Student: The target is the regulatory phage protein Cox, from Enterobacteriaceae.

Target sequence: MDKNELEGFIQVGAYPLDAVPYTKFAEMIGRKEQAVRTMIDSQKLPVINWTKPGTPATRASDNWIYLPAFNLGMRKAFFEQPKEYRDAWLLWLGL

Starting minibinder sequence: PSDREKAQSLMNFSFGYLLDLASGVGGAGSEANREAFDREFERRFLRLTEKGKAIIRQMLRAFLFPNQ

Here is the predicted structure of the unmutated complex.
Amino acid sequence: MDKNELEGFIQVGAYPLDAVPYTKFAEMIGRKEQAVRTMIDSQKLPVINWTKPGTPATRASDNWIYLPAFNLGMRKAFFEQPKEYRDAWLLWLGL
Amino acid sequence: PSDREKAQSLMNFSFGYLLDLASGVGGAGSEANREAFDREFERRFLRLTEKGKAIIRQMLRAFLFPNQ
């Protein structure tokens, strides 16, 4: 990570699990934790909850974002744009 | 703010728009909103230093083409 110029991207495989706590996810995408909680409550994010039976009811801190599914959805949104808009982004990326 | 901070802010803006597109929020896919996003991205991108431009390009390339 210290040589990785990809800081600020969500990277699959950079964490021991393919998921991150929602608070880390909020930091990674530059959104407030409450905004991420709202998206979770509205079922807009791929969430894993690992609360075991016999522990307190699910808390916000128990919600993790499954990054492979999240990243796939984001890429899909980009590539399914009308050609004019998709190609404008690619131009700015030097592609 | 530093070049990296400005680039990260623009990355977050872009990611937020993609998230809104993916989730169908607020008519993000309408012509007007696509044009508004393109205009604001261009405005902020052109104000970056060459280092800042390189950083945001690398961030977005890595996200969109993770096997490259």

Tutor: All the structures and binding effects here come from computation, not from measurement.

Student: The first mutant changes the binder with Arg34Val, Arg57Met and Arg61Phe. What do those arginines touch, and how does it fare?

Tutor: Arg34 hydrogen-bonds to target Gln81 and lies against Pro82 and Tyr85. Arg57 bonds to the backbone of target Trp92 and touches Leu93, while Arg61 meets target Leu93 and Leu95. The mutant ranks far lower than the start and has no reliable bound structure. Losing the hydrogen bonds may contribute, but the three effects can't be separated.

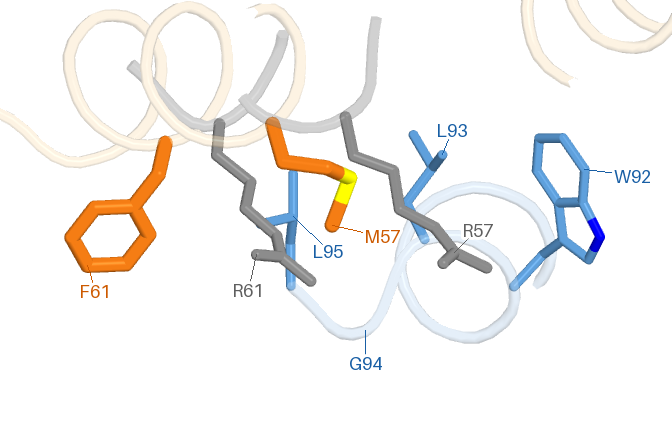
Arg57Met and Arg61Phe near target Trp92, Leu93 and Leu95, with old side chains gray, new ones orange and target residues blue. Only one of the repeated predictions is pictured each time, with dashes for its possible hydrogen bonds; only those that persist from model to model count as bonds in the text.

Student: Back on the starting binder, what about Asp20Val, Arg57Leu and Leu64Val?

Tutor: Asp20 grazes target Arg31, Arg57 has that backbone bond, and Leu64 rests on target Phe78 and Phe79. This is expected to be a much weaker binder. Its placement is uncertain, so I can only suggest causes: leucine's side chain can't hydrogen-bond, and valine is short and poorly suited to helices.

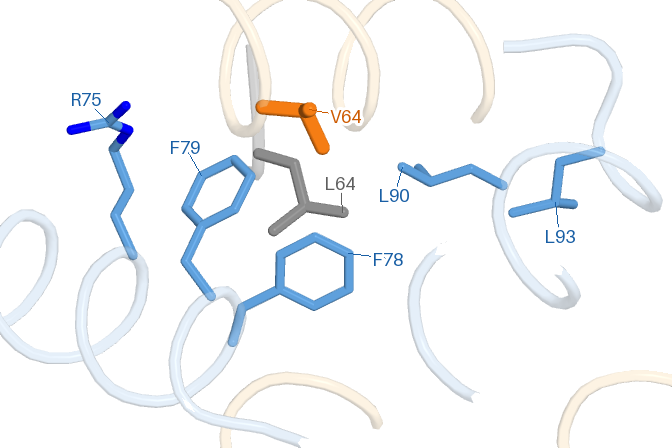
Leu64Val beside target Arg75, Phe78 and Phe79.

Student: And Asn12Trp, Phe63Val and Phe65Val?

Tutor: Asn12 lightly touches target Met28 and Ile29. Phe63 lies against target Asn71, Met74 and Arg75, with a backbone hydrogen bond to the last, and Phe65 covers target Phe79, Leu90 and Leu95. The combination is predicted to be severely damaging. No dependable complex emerges, though two valines plausibly cover too little of the surface the rings occupied.

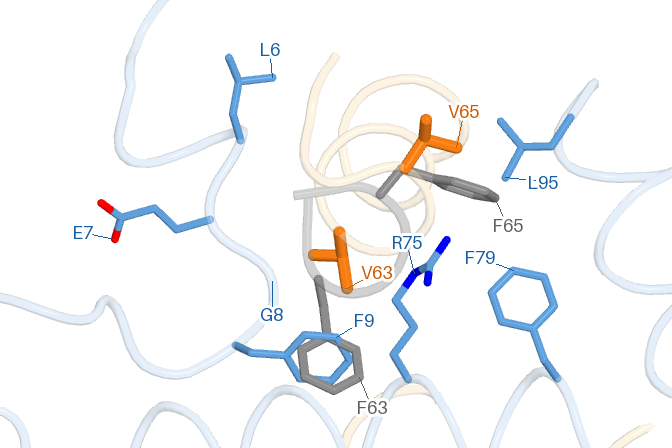
Phe63Val and Phe65Val with target Phe9, Arg75, Phe79 and Leu95.

Student: What if Phe63Lys alone replaces the ring beside target Asn71, Met74 and Arg75?

Tutor: That is predicted to be tolerated, ranking about level, so the start remains the running best. Lys63 touches target Phe9 and hydrogen-bonds to Asn71, while binder Leu64 takes up a backbone bond to target Arg75. A long chain with a polar tip can apparently stand in for the ring.

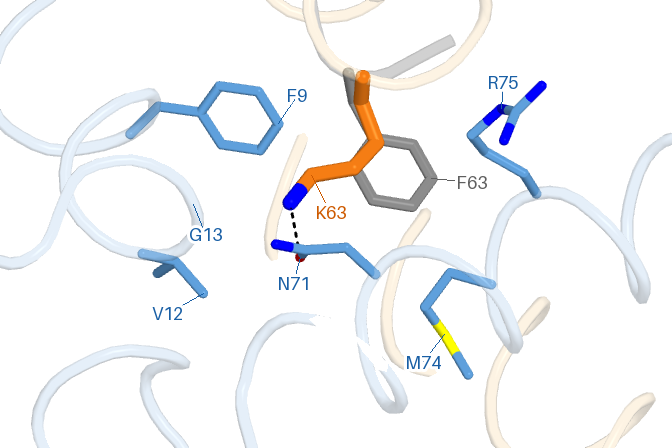
Phe63Lys among target Phe9, Asn71, Met74 and Arg75.

Student: How do Phe15Ile, Ser23Thr and Glu35Arg do together?

Tutor: In the binder's first helix, Phe15 contacts target Ile10 and Met74, and Ser23 just reaches target Lys44. In the second, Glu35 leans on target Tyr85. The modelled interface improves, and this becomes the running best. Ile15 settles against target Phe9, Phe70 and Met74, Thr23 makes fuller contact with Lys44, and Arg35 only brushes Tyr85. Isoleucine may fit that hydrophobic patch better, although the credit belongs to the set.

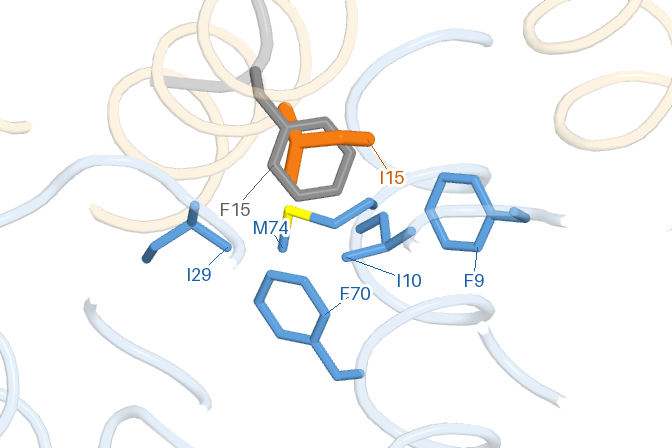
Phe15Ile with target Phe9, Ile10, Phe70 and Met74.

Student: On that background, what does Leu18Met do?

Tutor: Leu18, in the first helix, sits against target Met74 and Phe78. The mutant ranks lower. Met18 keeps only Phe78, and binder Leu19 shifts from target Met74 to Phe70. Branched leucine probably fills the space beside Met74 better than flexible methionine does.

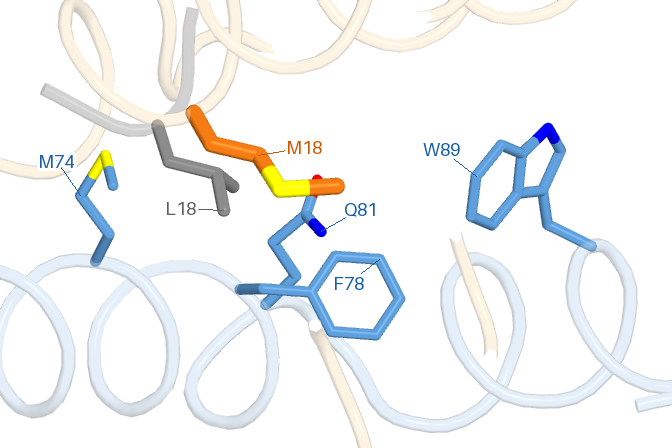
Leu18Met near target Met74, Phe78 and Trp89.

Student: What about Arg4Glu, Asp38Tyr and Met59Ala?

Tutor: Arg4 touches target Glu5, Asp38 skims target Tyr85 and Trp89, and Met59 has faint contact with target Gly8. The modelled interface deteriorates. Tyr38 gains a hydrogen bond to target Gln81 and lies on Tyr85 and Trp89, but Glu4 and Ala59 have no lasting partners. Binder Phe41 and Phe45 also lose target Leu93, and binder Glu31 comes near the like charge of target Glu84. Those costs may outweigh the gains.

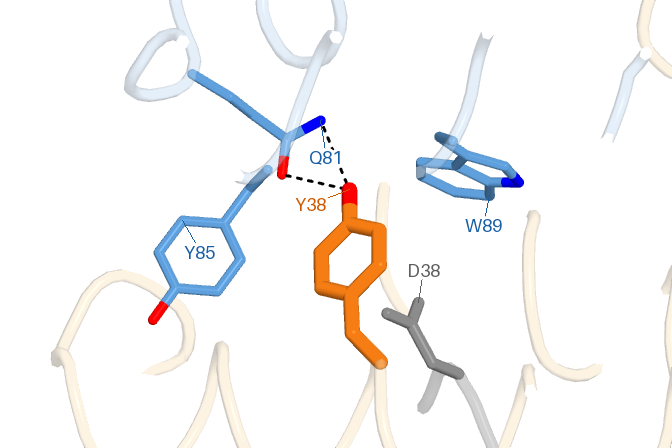
Asp38Tyr beside target Gln81, Tyr85 and Trp89.

Student: And Gly16Asn by itself?

Tutor: Gly16, in the first helix, offers just a backbone hydrogen bond to target Arg31. The change is predicted to be advantageous and is carried forward. Asn16 both bonds to and rests against Arg31, and it adds a bond to the backbone of target Ile29. This extra polar anchoring likely explains the gain, even though binder Arg34 loses its bond to target Gln81.

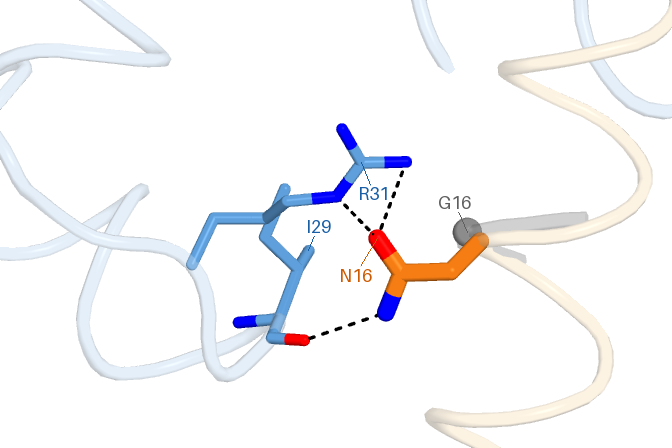
Gly16Asn with target Ile29 and Arg31.

Student: What happens with Phe37Tyr?

Tutor: Phe37, in the second helix, lies against target Trp89. The ranking hardly moves, and phenylalanine stays. Tyr37 holds no consistent contact with the target, which suggests that this particular ring contact contributes little.

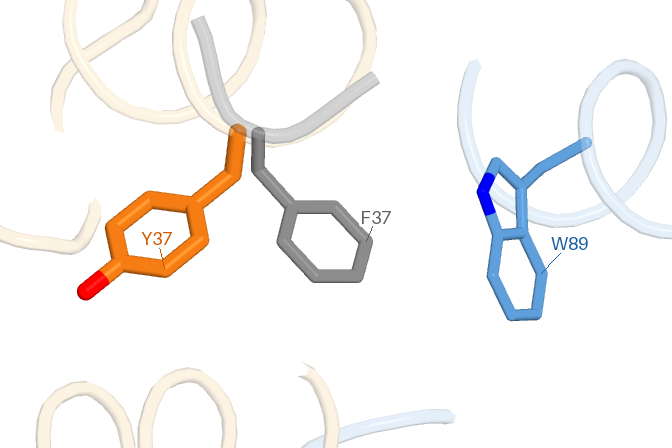
Phe37Tyr next to target Trp89.

Student: How about Arg57Ser?

Tutor: In the running best, Arg57 reaches from the third helix to bond with the backbone of target Leu93 and Gly94. The mutant is expected to be a weaker binder. Ser57 touches Leu93 but makes neither bond, and binder Phe41 and Phe45 lose that same leucine. Despite some new contacts elsewhere, serine seems too short to secure the target's tail.

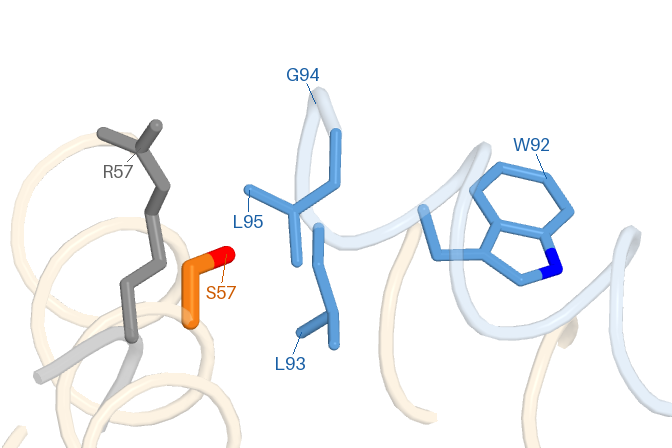
Arg57Ser alongside target Trp92, Leu93, Gly94 and Leu95.

Student: And Ala62Asn, further along that helix?

Tutor: Ala62 has no regular partner on the target. The change is predicted to be tolerated, without gain, and isn't kept. Asn62 finds no partner either, so the position probably matters little to the interface.

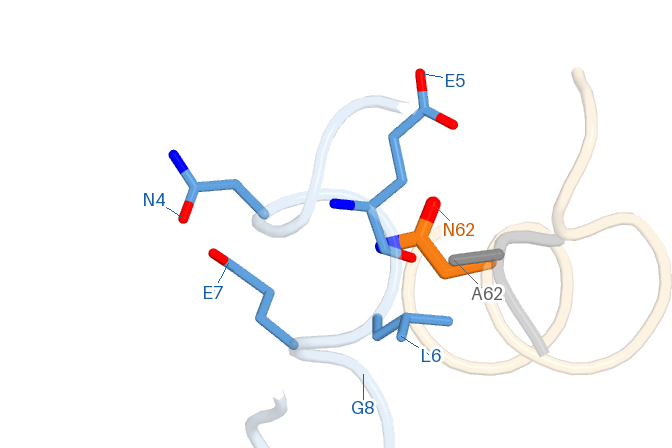
Ala62Asn with the target stretch from Asn4 to Gly8.

Student: What comes of Arg34Met, Glu42Phe and Phe63Pro?

Tutor: Arg34 contacts target Pro82 and Tyr85, with a backbone bond to the latter. Glu42 touches target Trp92, and Phe63 still meets target Asn71, Met74 and Arg75. The modelled interface deteriorates sharply. Met34 retains only Pro82, Phe42 reaches target Trp89 as well as Trp92, and Pro63 disengages. Proline lacks a backbone NH and may distort the helix end, but its effect isn't isolated here.

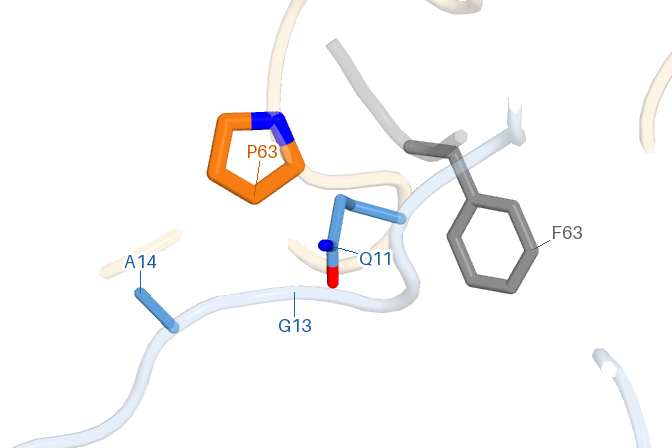
Phe63Pro near target Gln11, Gly13 and Ala14, with the old binder laid onto the new pose.

Student: Suppose the changes are Asp20Ser, Glu42Asp and Leu64Ile?

Tutor: Asp20 now forms a salt bridge with target Arg31, Glu42 lies on target Trp92, and Leu64 on target Phe78 and Phe79. This mutant ranks lower. Asp42 and Ile64 keep the same partners, whereas Ser20 has none. The lost salt bridge is a plausible cause, though the other two could also fit less well.

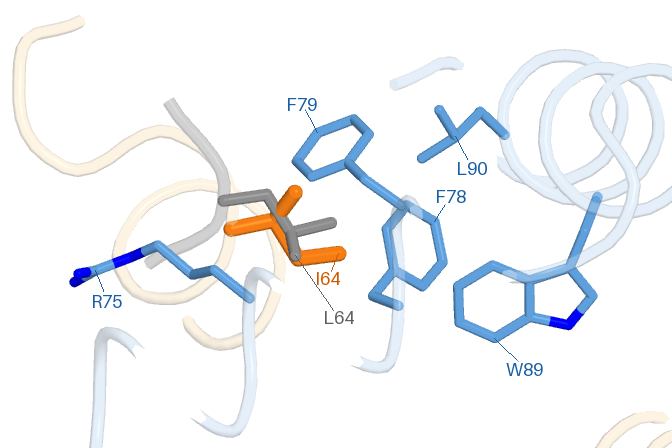
Leu64Ile among target Phe78, Phe79, Trp89 and Leu90.

Student: What does Gln58Asp do?

Tutor: Gln58, in the third helix, touches target Leu6. Predicted binding is about unchanged, and the running best stands. The shorter Asp58 gives up that contact, so it appears dispensable.

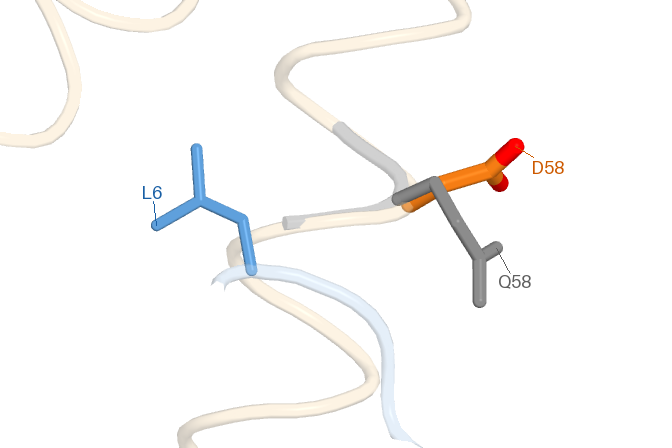
Gln58Asp beside target Leu6.

Student: And Tyr17Ser, Arg34His and Phe45Gln?

Tutor: Tyr17 grazes target Gln81, Arg34 holds target Pro82 and Tyr85, and Phe45 covers target Trp92 and Leu93. Together they are predicted to be highly damaging, leaving no trustworthy pose from which to read contacts. Polar glutamine may suit that greasy patch poorly. Every mutant so far that replaces Arg34 does badly, but always alongside other changes.

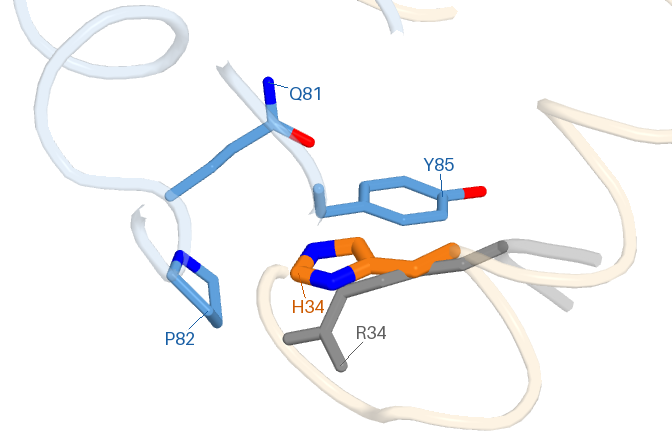
Arg34His near target Gln81, Pro82 and Tyr85.

Student: How does the set Asn16Gly, Gln58Glu and Met59Leu compare?

Tutor: Asn16 bonds to target Ile29 and Arg31, Gln58 touches target Leu6, and Met59 brushes target Glu5 and Leu6. A weaker binder is expected. Glu58 contacts target Met1 and Leu6, and Leu59 meets target Phe9 and Gln11, but Gly16 is left with only its backbone bond to Arg31. Since Gly16Asn helps on its own, reversing it is the likeliest cost.

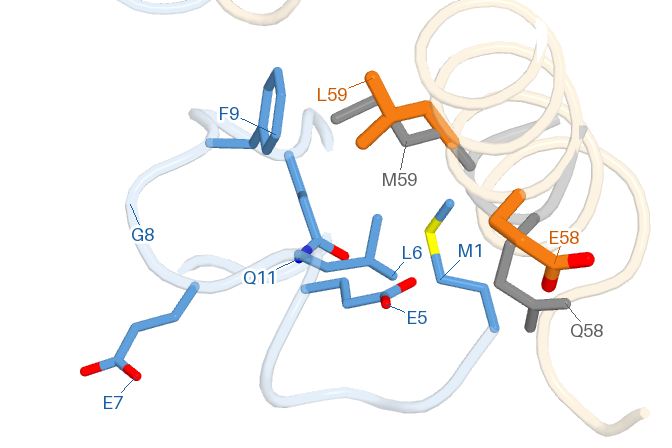
Met59Leu and Gln58Glu with target Met1, Leu6, Phe9 and Gln11.

Student: What about Met11Trp, Ser14Phe and Gly26Pro?

Tutor: Met11 rests on target Phe9, while neither Ser14, in the first helix, nor Gly26, in a loop, engages the target consistently. The mutant ranks higher and becomes the running best. Phe14 now lies against target Phe78 and Trp89, Trp11 only skims target Ile10 and Gln11, and Pro26 stays clear. Binder Gln8 and Tyr17 gain hydrogen bonds to the target's Ile10 backbone and Gln81, respectively. The added aromatic contact may help, and proline may stiffen the loop, but neither is tested alone.

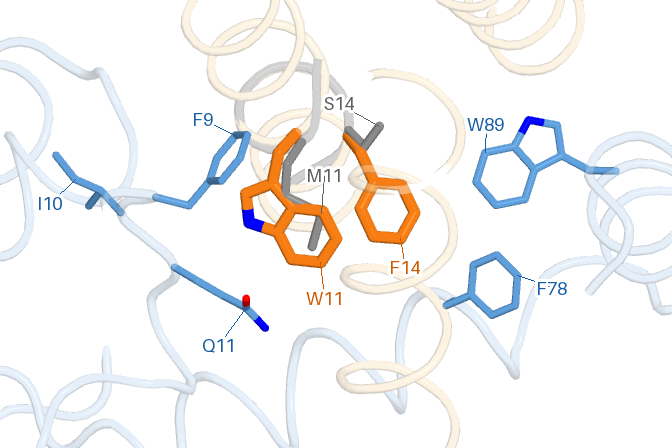
Ser14Phe and Met11Trp with target Phe9, Ile10, Gln11, Phe78 and Trp89.

Student: And Phe45Trp on that design?

Tutor: Phe45, in the second helix, contacts target Trp92 and Leu93. The change is predicted to be tolerated, ranking about the same, and isn't retained. Trp45 keeps both partners. Binder Phe41 gains target Trp92 as binder Leu46 loses it, and binder Arg61 loses target Leu95, so the larger ring seems mostly to reshuffle contacts.

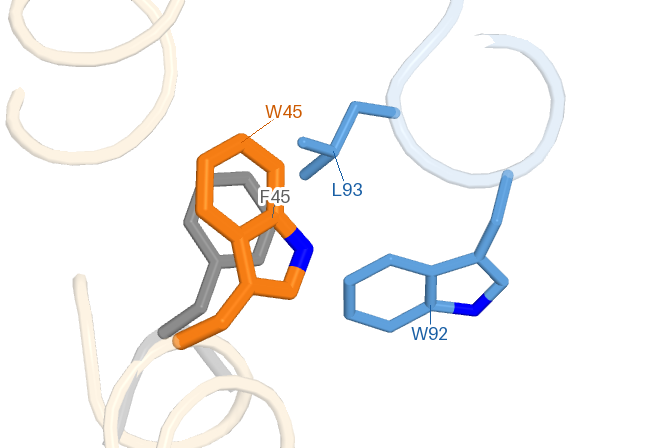
Phe45Trp against target Trp92 and Leu93.

Student: Which design ranks highest overall?

Tutor: The one carrying Met11Trp, Ser14Phe, Phe15Ile, Gly16Asn, Ser23Thr, Gly26Pro and Glu35Arg. It is expected to be a far stronger binder than the start, and its interface is modelled with confidence.

Its sequence: PSDREKAQSLWNFFINYLLDLATGVPGAGSEANRRAFDREFERRFLRLTEKGKAIIRQMLRAFLFPNQ

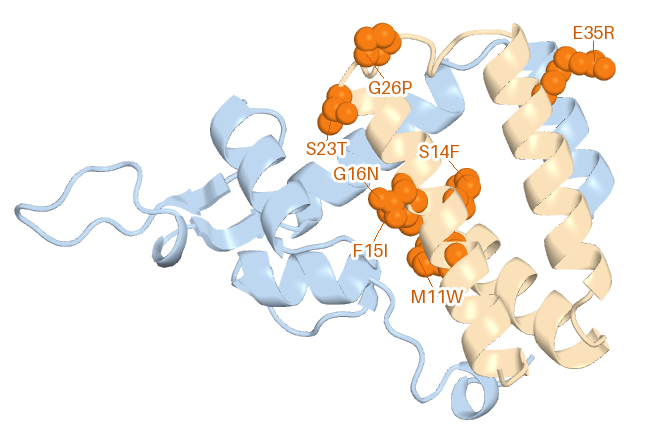
The whole final complex, with the target pale blue, the binder pale orange and side chains that differ from the start as orange spheres.

Student: So what does this target want from a binder?

Tutor: The predictions favor broad hydrophobic coverage. Binder Phe14, Ile15, Leu18 and Leu19 cover the target surface around Phe70, Met74, Phe78 and Trp89, with leucine preferred over methionine at 18. Aromatic rings at binder positions 41 and 45 meet target Trp89, Trp92 and Leu93, while binder Leu64 and Phe65 cover target Phe78, Phe79 and Leu90.

They also favor polar side chains that reach the target's backbone. The clearest cases are binder Asn16, bonding to target Ile29 as well as Arg31, and binder Arg57 at the target's tail. Keeping binder Asp20 and Arg34 looks prudent, though that rests on combined changes. Binder position 63 accepts phenylalanine or lysine, and 37, 58 and 62 show some latitude.

The predictions argue against glycine at 16 and serine at 57 and, less certainly, against valine or proline at 63 and small or polar replacements for the large hydrophobic side chains.